# Editing a minibinder against a RES domain protein

An arginine reaches out from a helix on the target, a RES domain-containing protein from the Terrabacteria group. A second arginine and some leucines share the helix, and loops complete the site. Facing them is an 81-residue minibinder, edited here one mutant at a time, each made from the running best and compared with it. Every structure and outcome below comes from a prediction model, with nothing measured in a lab.

Target sequence: MRRVEDRDAKQAVAAASSHRFHGTVWRVHWKDVAPTDWRLSLRTTGRYHRGLDLFPADQAFLALYTSLAPEIAIWEMVRQSTARNLAYLQNNVLTELEVSLERMLDLSHPAAIGLADSDLIGDDLQLCEKLAAVARDRGHEGLPVPSAALPGLNLVFMPRDHTADVQFRVVRSRDLPLDTITREHPDDARRQDR

Starting binder: MKELRIPVYDDDGKLLARFTAILGDGLELSYEPVDKDSFNPNTELYYKARSAVLDAVVDYVLDNGDSDIDEITTTLKVKKR

In silico complex, binder last:
């Protein structure tokens, strides 16, 4: 049952500021998939996009999820691990990207746009995917948003052109620090207290 | 609502399965294998084929097909077991 109306998302988007972005972002991805392959997002609905699994084709759209810090990107992926089995992480790499976008809609401060923190980082994703849909319809290319995994920001990119590789430049990729991840966050002690 | 019919072949041209994808308020995916013992959700080949089918569905949606029922073919590069 949906608890959030499209009007609530439109009000928050109208209250948010738009700005350019040029900077460094990080993304964890499977080593045999290009870090900027936006097509994979269309298969499954995420926090800030609509996928074919749950939405009609005319409402689905592409997204690329990145983070403003490498540790945020790592813990966003660990947070999504279904089994918390770190062996599956061996097939992932951390990639540093340089990106330039003209129209980012700043959702990084929920209170400034009439929202609670839990609206953006909680387990109910309906408002987030509606915010992204409204922002995309208004021509925004991406969203700085709070991370649900660690304090800090993600940058979610939602271009209309699924081949817009020219907006991103791959700087480097490296293996995940699996030993450090396992030692610092043991499976039996881990809780999501957000 | 749109129905896609997706025969999946290996790289030798052998038919592995026929998938049906129904695009409505979400995606419904079903399949009919040539050999159900070697092609089912407990086999790696099924995973590879299903992923290729989903990629083909994504490509179709991004290319904006016009018919209510279409057939799109995919060829799978597979590791032999």
């Amino acid at each position: 049952m949906r608890r959030v109306e499209d009007r609530d998302a439109k009000q928050a988007v109208a209250a948010a500021s738009s700005h350019r972005f040029h900077g460094t972002v990080w993304r964890v991805h499977w080593k045999d998939v290009a870090p900027t392959d936006w097509r994979l997002s269309l298969r499954t609905t995420g926090r800030y996009h609509r996928g074919l699994d749950l939405f009609p084709a005319d409402q689905a759209f592409l997204a690329l999820y990145t983070s403003l810090a490498p540790e945020i990107a790592i813990w966003e992926m660990v947070r999504q691990s279904t089994a918390r089995n770190l062996a599956y992480l061996q097939n992932n790499v951390l990639t540093e990207l340089e990106v330039s976008l003209e129209r980012m809609l700043d959702l990084s401060h929920p209170a400034a746009i009439g929202l609670a923190d839990s609206d953006l980082i909680g387990d109910d994703l309906q408002l987030c995917e509606k915010l992204a849909a409204v922002a995309r319809d208004r021509g925004h290319e991406g969203l700085p948003v709070p991370s649900a995994a660690l304090p800090g920001l993600n940058l979610v990119f939602m271009p209309r052109d699924h081949t817009a590789d020219v907006q991103f430049r791959v700087v480097r990729s490296r293996d995940l620090p699996l030993d450090t991840i396992t030692r610092e966050h043991p499976d039996d002690a881990r809780r999501q207290d957000r | 609502m749109k129905e896609l019919r997706i025969p999946v072949y290996d790289d030798d041209g052998k038919l592995l399965a026929r998938f049906t994808a129904i695009l409505g308020d979400g995606l419904e995916l079903s399949y009919e294998p040539v050999d159900k013992d070697s092609f089912n959700p407990n086999t790696e080949l099924y995973y590879k084929a299903r992923s290729a089918v989903l990629d083909a569905v994504v490509d179709y949606v991004l290319d904006n097909g016009d018919s209510d029922i279409d057939e799109i073919t995919t060829t799978l590069k597979v590791k032999k077991r």

## 1. What does G24V do in a binder loop?

The binder's Gly24 only grazes the target's Phe55 and Pro56. G24V gives it a branched side chain.

Result: Predicted affinity is lower, and the starting design remains the running best. The model cannot place the mutant reliably. Glycine allows backbone angles that valine disfavors, so the loop may need that freedom.

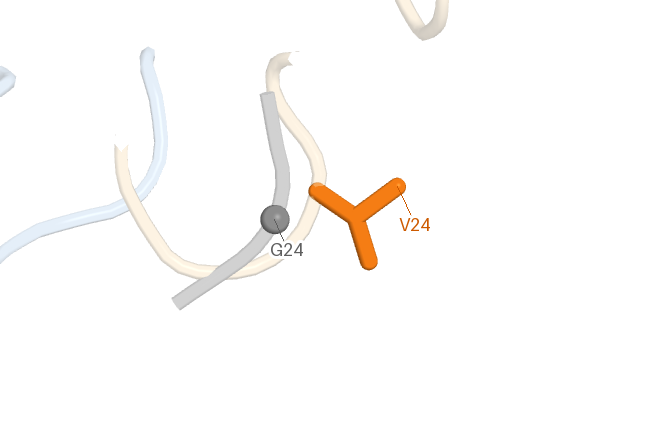
G24V, with no target residue near enough to draw; close-ups show the old side chain in gray, the new one in orange and target residues in blue. Here and below, any dashes link polar atoms that lie close in one sampled model; the text goes by what most predictions agree on, which may be fewer bonds.

## 2. How does threonine compare with valine at position 58?

Val58, on the binder's first helix, rests against the target's Arg39 and Leu42. V58T keeps the shape but swaps a methyl group for a hydroxyl.

Result: The edit is predicted to be strongly deleterious and is dropped. No dependable binding arrangement emerges. The hydroxyl probably lands among nonpolar atoms, giving up water without finding a new partner.

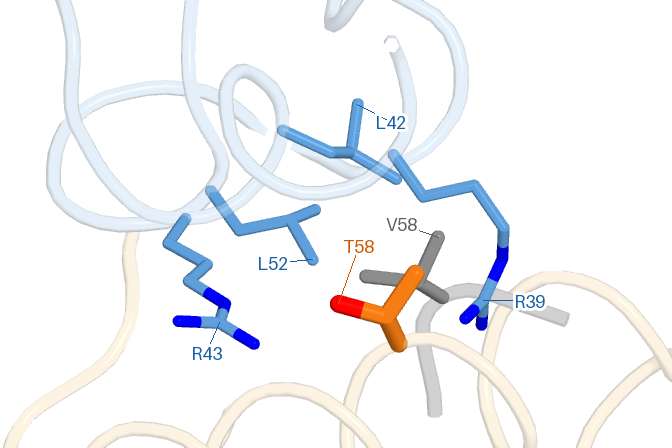
V58T beside the target's Arg39, Leu42, Arg43 and Leu52.

## 3. What happens with an acid at position 51?

On the same binder helix, Ser51 hydrogen-bonds to the target's Arg43. S51D introduces a negative charge.

Result: The predicted effect is positive, making this mutant the running best. Asp51 forms a salt bridge with Arg43, which likely helps by adding charge attraction to an existing polar contact.

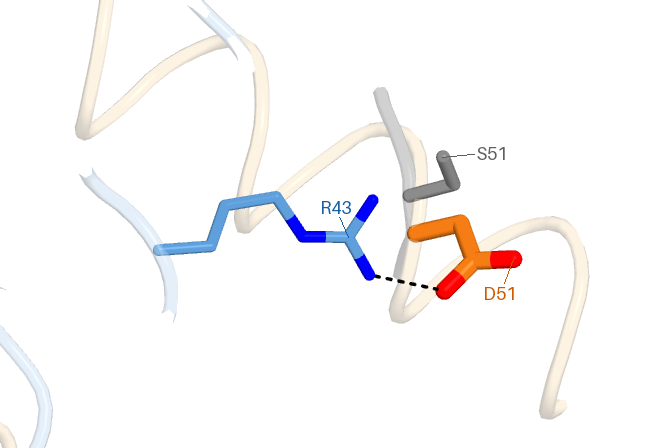
S51D with the target's Arg43.

## 4. What does L27E do to the strand contact?

Leu27, on the binder's third strand, makes a backbone-to-backbone hydrogen bond with the target's Leu52. L27E replaces its greasy side chain with an acidic one.

Result: Predicted affinity is far lower, so leucine stays. The mutant's position on the target is uncertain. Glutamate has the same backbone groups, which points to the side chain: leucine may hold the strand in place, or the new charge may repel the target's nearby Asp53.

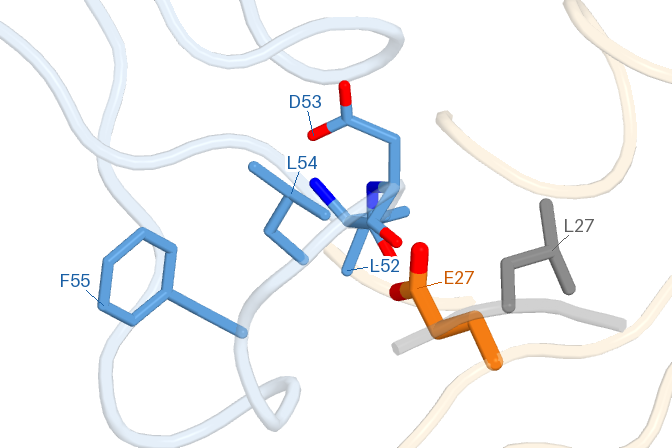
L27E laid onto the earlier design's pose, near the target's Leu52, Asp53, Leu54 and Phe55.

## 5. How does alanine fare at position 54?

The binder's helical Leu54 lies against the target's Arg43. L54A trims it to a methyl group.

Result: This edit is predicted to be deleterious and is not kept. Ala54 still touches Arg43, but presumably covers less of it. Arginine has a hydrocarbon stem beneath its charged tip, and leucine offers that stem more surface.

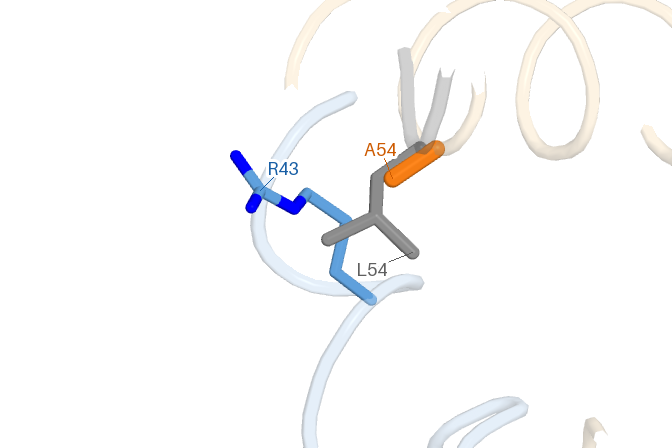
L54A next to the target's Arg43.

## 6. What follows from glycine at position 62?

Further along the helix, the binder's Leu62 nestles against the target's Arg39, Leu42 and its own Leu62. L62G removes the side chain.

Result: The predicted effect is strongly negative, and the running best stands. The model finds no convincing complex. Losing the leucine probably empties a nonpolar contact, and glycine may loosen the helix too.

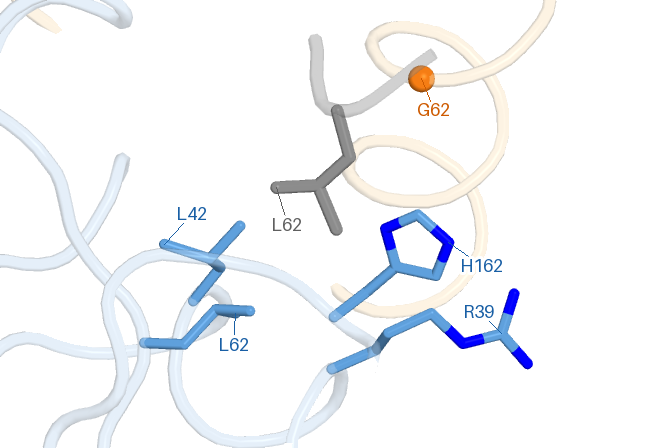
L62G among the target's Arg39, Leu42, Leu62 and His162.

## 7. Acid or amide at position 55?

The binder's Asp55, one helical turn from Asp51, also forms a salt bridge with the target's Arg43. D55N removes the charge while keeping the size.

Result: Predicted affinity is higher, and Asn55 joins the running best. It holds Arg43 through a hydrogen bond. With Asp51 already supplying a countercharge, a neutral partner may keep the contact while easing repulsion between the binder's acids.

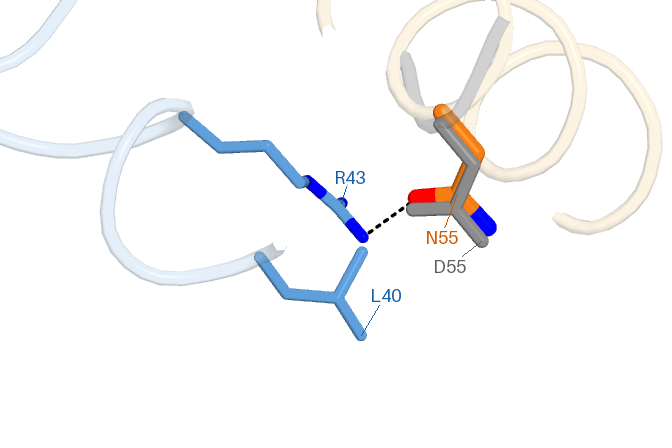
D55N with the target's Leu40 and Arg43.

## 8. What does arginine do at position 62?

L62R puts a long, positively charged side chain where the binder's leucine meets the target's Arg39, Leu42 and Leu62.

Result: The edit is predicted to be highly deleterious and is discarded. Its complex cannot be modelled with confidence. Bulk alone does not seem to replace leucine, and the charge would sit close to both nonpolar residues and the positive Arg39.

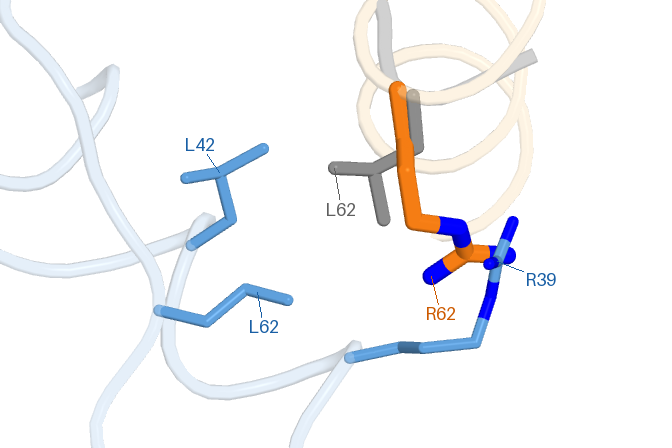
L62R laid onto the earlier design's pose, with the target's Arg39, Leu42 and Leu62.

## 9. How does histidine compare at position 51?

The binder's Asp51 pairs with the target's Arg43 in a salt bridge. D51H substitutes a polar, mostly uncharged ring.

Result: Predicted affinity is much lower, so Asp51 stays. His51 hydrogen-bonds to Arg43, as serine did, and both trail aspartate. Charge seems to matter here, perhaps more so now that position 55 is neutral.

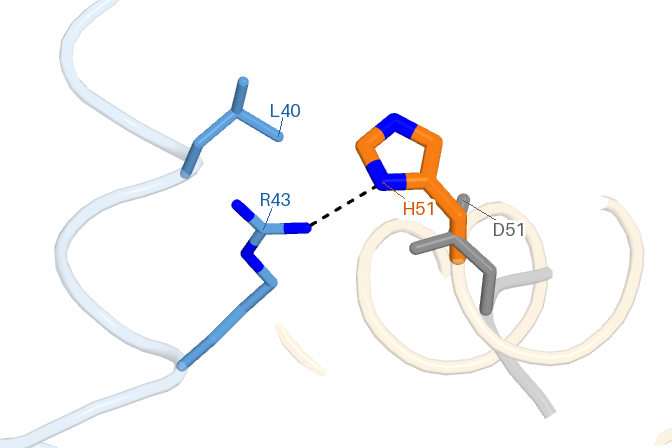
D51H beside the target's Leu40 and Arg43.

## 10. What happens with tryptophan at position 65?

Gly65, in the loop after the binder's first helix, has no lasting contact with the target. G65W installs the largest side chain.

Result: The edit is predicted to be beneficial and enters the running best. Trp65 settles against the target's Ala57, and its broad ring probably buries extra nonpolar surface at the rim of the interface.

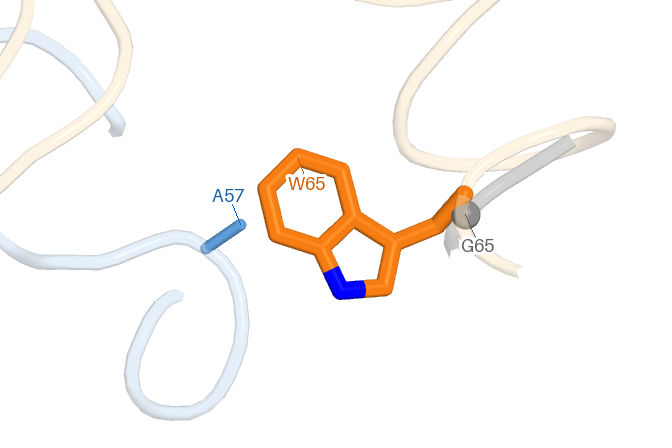
G65W with the target's Ala57.

## 11. What do G26K and N42D do together?

The binder's Gly26 brushes the target loop running from Leu52 to Pro56, while Asn42, in another binder loop, makes no regular contact. G26K adds a positive charge and N42D a negative one.

Result: The predicted effect is positive, and both edits are carried forward. Lys26 lies against the target's Asp53 and Leu54, and the binder's Leu27 gains packing with the target's Leu52. Asp42 stays out of contact. A snugger fit along the target loop is a plausible reason, but neither edit is tested alone, so the credit belongs to the pair.

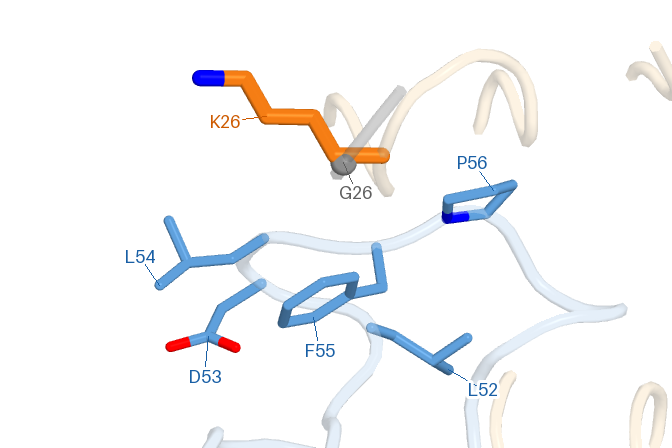
G26K along the target's Leu52, Asp53, Leu54, Phe55 and Pro56.

## 12. What about aspartate at position 62?

The binder's Leu62 touches the target's Arg39 as well as Leu42 and Leu62. L62D places a short acid within that group.

Result: Predicted affinity is far lower, and leucine is retained. The model settles on no trustworthy placement. Glycine, arginine and aspartate all do badly here, suggesting that nonpolar packing matters more than any attraction to Arg39.

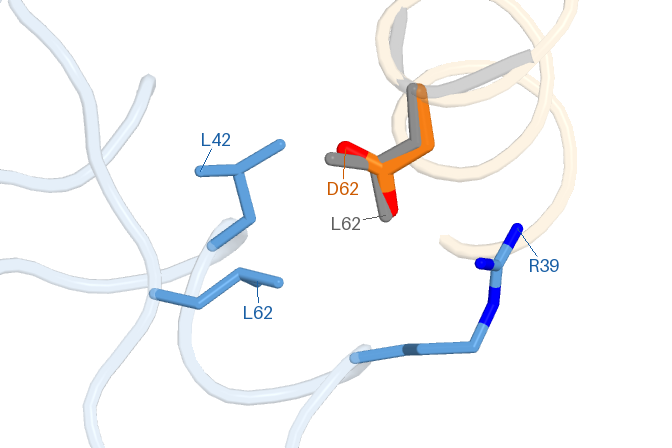
L62D laid onto the earlier design's pose, near the target's Arg39, Leu42 and Leu62.

## 13. What does T74I change?

Thr74 sits in a binder loop without consistently touching the target. T74I makes it larger and nonpolar.

Result: The edit is predicted to be neutral and is not adopted. Ile74 does not engage the target either, which likely explains the indifference.

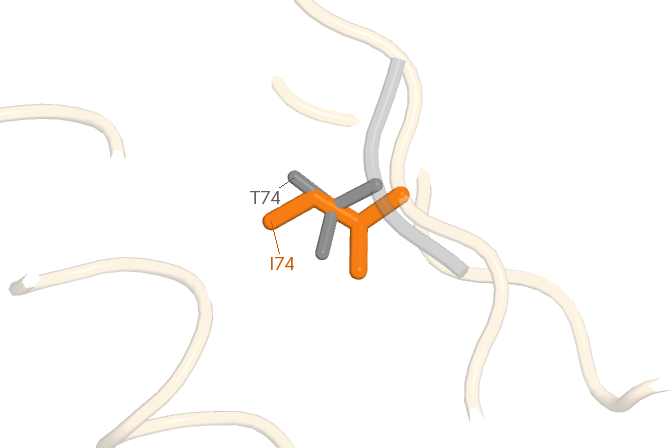
T74I, with no target residue close enough to show.

## 14. How does N64D fare alongside T74I?

N64D adds a charge just before the binder's Trp65, and T74I comes with it. Neither original loop residue keeps a contact with the target.

Result: Predicted affinity is about the same, and the running best is unchanged. Asp64 and Ile74 find no partners on the target, so being next to a contact residue apparently counts for little here.

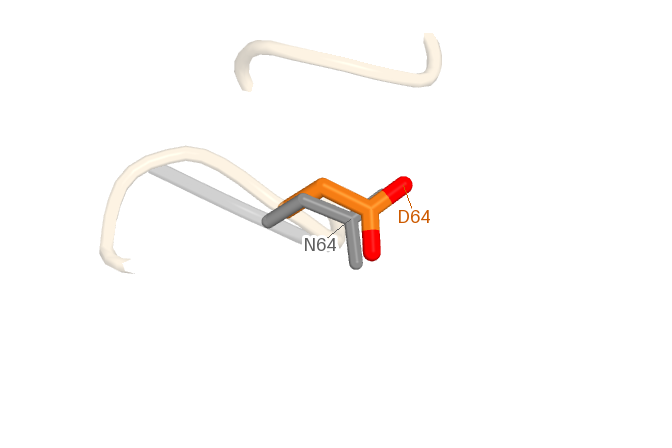
N64D, with no target residue in drawing range.

## 15. What do R50K and Y60F do on the helix?

Arg50 and Tyr60 belong to the binder's first helix but make no persistent target contact. R50K keeps the positive charge, and Y60F removes a hydroxyl.

Result: The predicted effect is negligible, and neither edit is kept. Lys50 and Phe60 also stay off the target, and such mild swaps probably leave the helix intact.

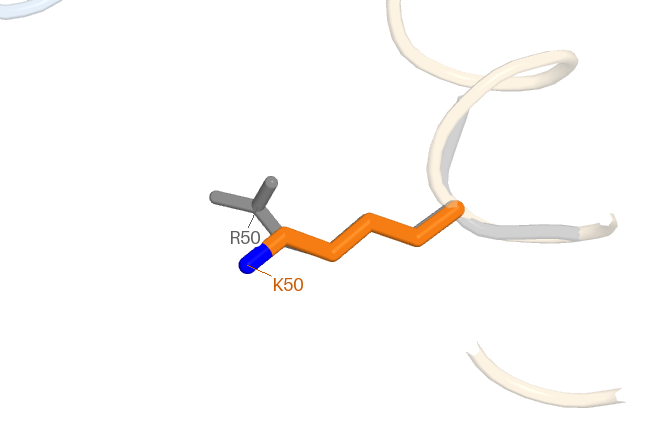
R50K, with no target residue near enough to appear.

## 16. How does phenylalanine compare at position 61?

The binder's helical Val61 sits among the target's Leu42, Leu52 and Ala57. V61F keeps it nonpolar but makes it much larger.

Result: This edit is predicted to be severely deleterious, so valine remains. The binding arrangement becomes doubtful. The space probably fits valine closely, leaving a rigid ring to push the partners apart.

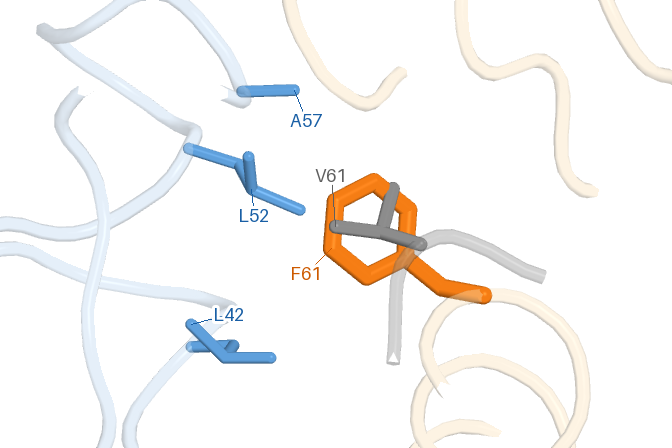
V61F among the target's Leu42, Leu52 and Ala57.

## 17. What comes of Y47K with T74I?

Y47K trades an aromatic ring on the binder's first helix for a positive charge, accompanied by the loop edit T74I. Neither Tyr47 nor Thr74 holds on to the target.

Result: The pair is predicted to be neutral and is left behind. Lys47 and Ile74 form no stable target contacts, which is probably why the different chemistry goes unnoticed.

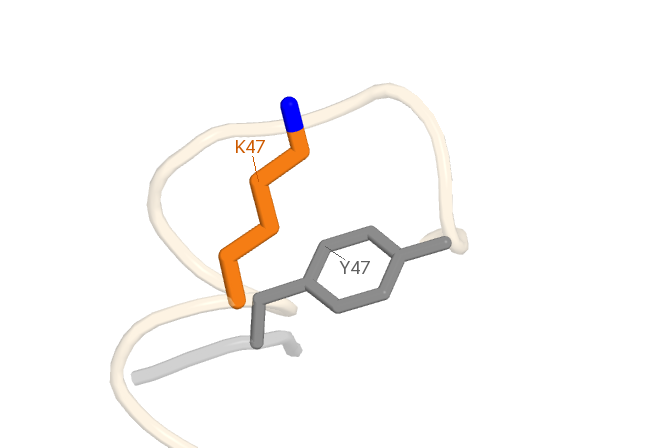
Y47K, with no target residue close enough to draw.

## 18. What happens with tryptophan at position 59?

Asp59, on the binder's first helix, forms a salt bridge with the target's Arg39. D59W replaces the acid with a large aromatic group.

Result: The predicted effect is strongly negative, and Asp59 stays. The binder shifts on the target, Trp59 finds no steady partner, and the binder's Asn55 loses its hydrogen bond to Arg43. The salt bridge may help anchor the helix, though the added bulk could also cause the move.

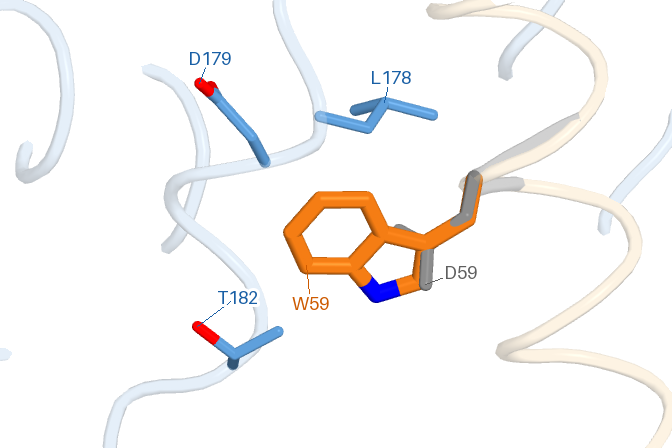
D59W with the old binder laid onto the new pose, near the target's Leu178, Asp179 and Thr182.

## The overall best design

Mutant 11 is the overall best, carrying G26K, N42D, S51D, D55N and G65W. Its predicted affinity is far higher than the starting design's, and its interface is modelled with confidence. The binder's Asp63, never edited, now also forms a salt bridge with the target's Arg39.

Final binder: MKELRIPVYDDDGKLLARFTAILGDKLELSYEPVDKDSFNPDTELYYKARDAVLNAVVDYVLDNWDSDIDEITTTLKVKKR

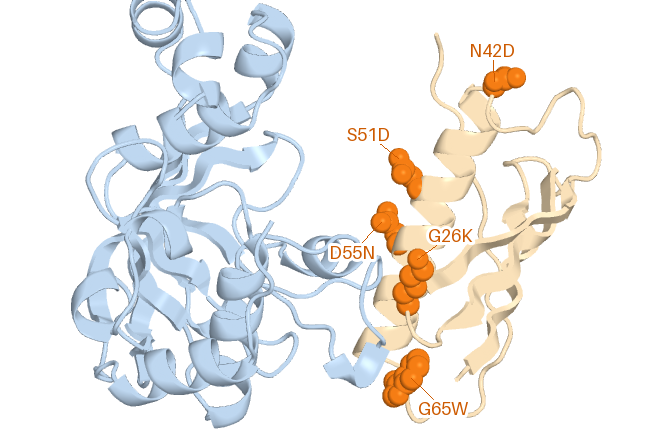
The whole final complex, with the target in pale blue, the binder in pale orange and side chains that differ from the start as orange spheres.

## What this target wants from a binder

The predictions favor a helix with a closely fitted nonpolar face. The binder's Val58, Val61 and Leu62 surround the target's Leu42 and carry the center of the interface. A hydroxyl at 58, a large ring at 61, and glycine or either charge at 62 are all strongly disfavored.

Around that center, the target's arginines call for specific partners. Arg43 is best served in these models by an acid at binder position 51, a neutral amide at 55 and a leucine at 54 to cover it. Arg39 pairs with acids at 59 and 63, and tryptophan at 59 is one to avoid.

At the edges, the predictions favor tryptophan at binder position 65 against the target's Ala57, and leucine over glutamate at 27, where the backbone bonds to the target's Leu52. The binder's Lys26 is supported only together with Asp42, and position 24 prefers glycine to valine. The edits tried away from the contacts, at 47, 50, 60, 64 and 74, offer no predicted gain.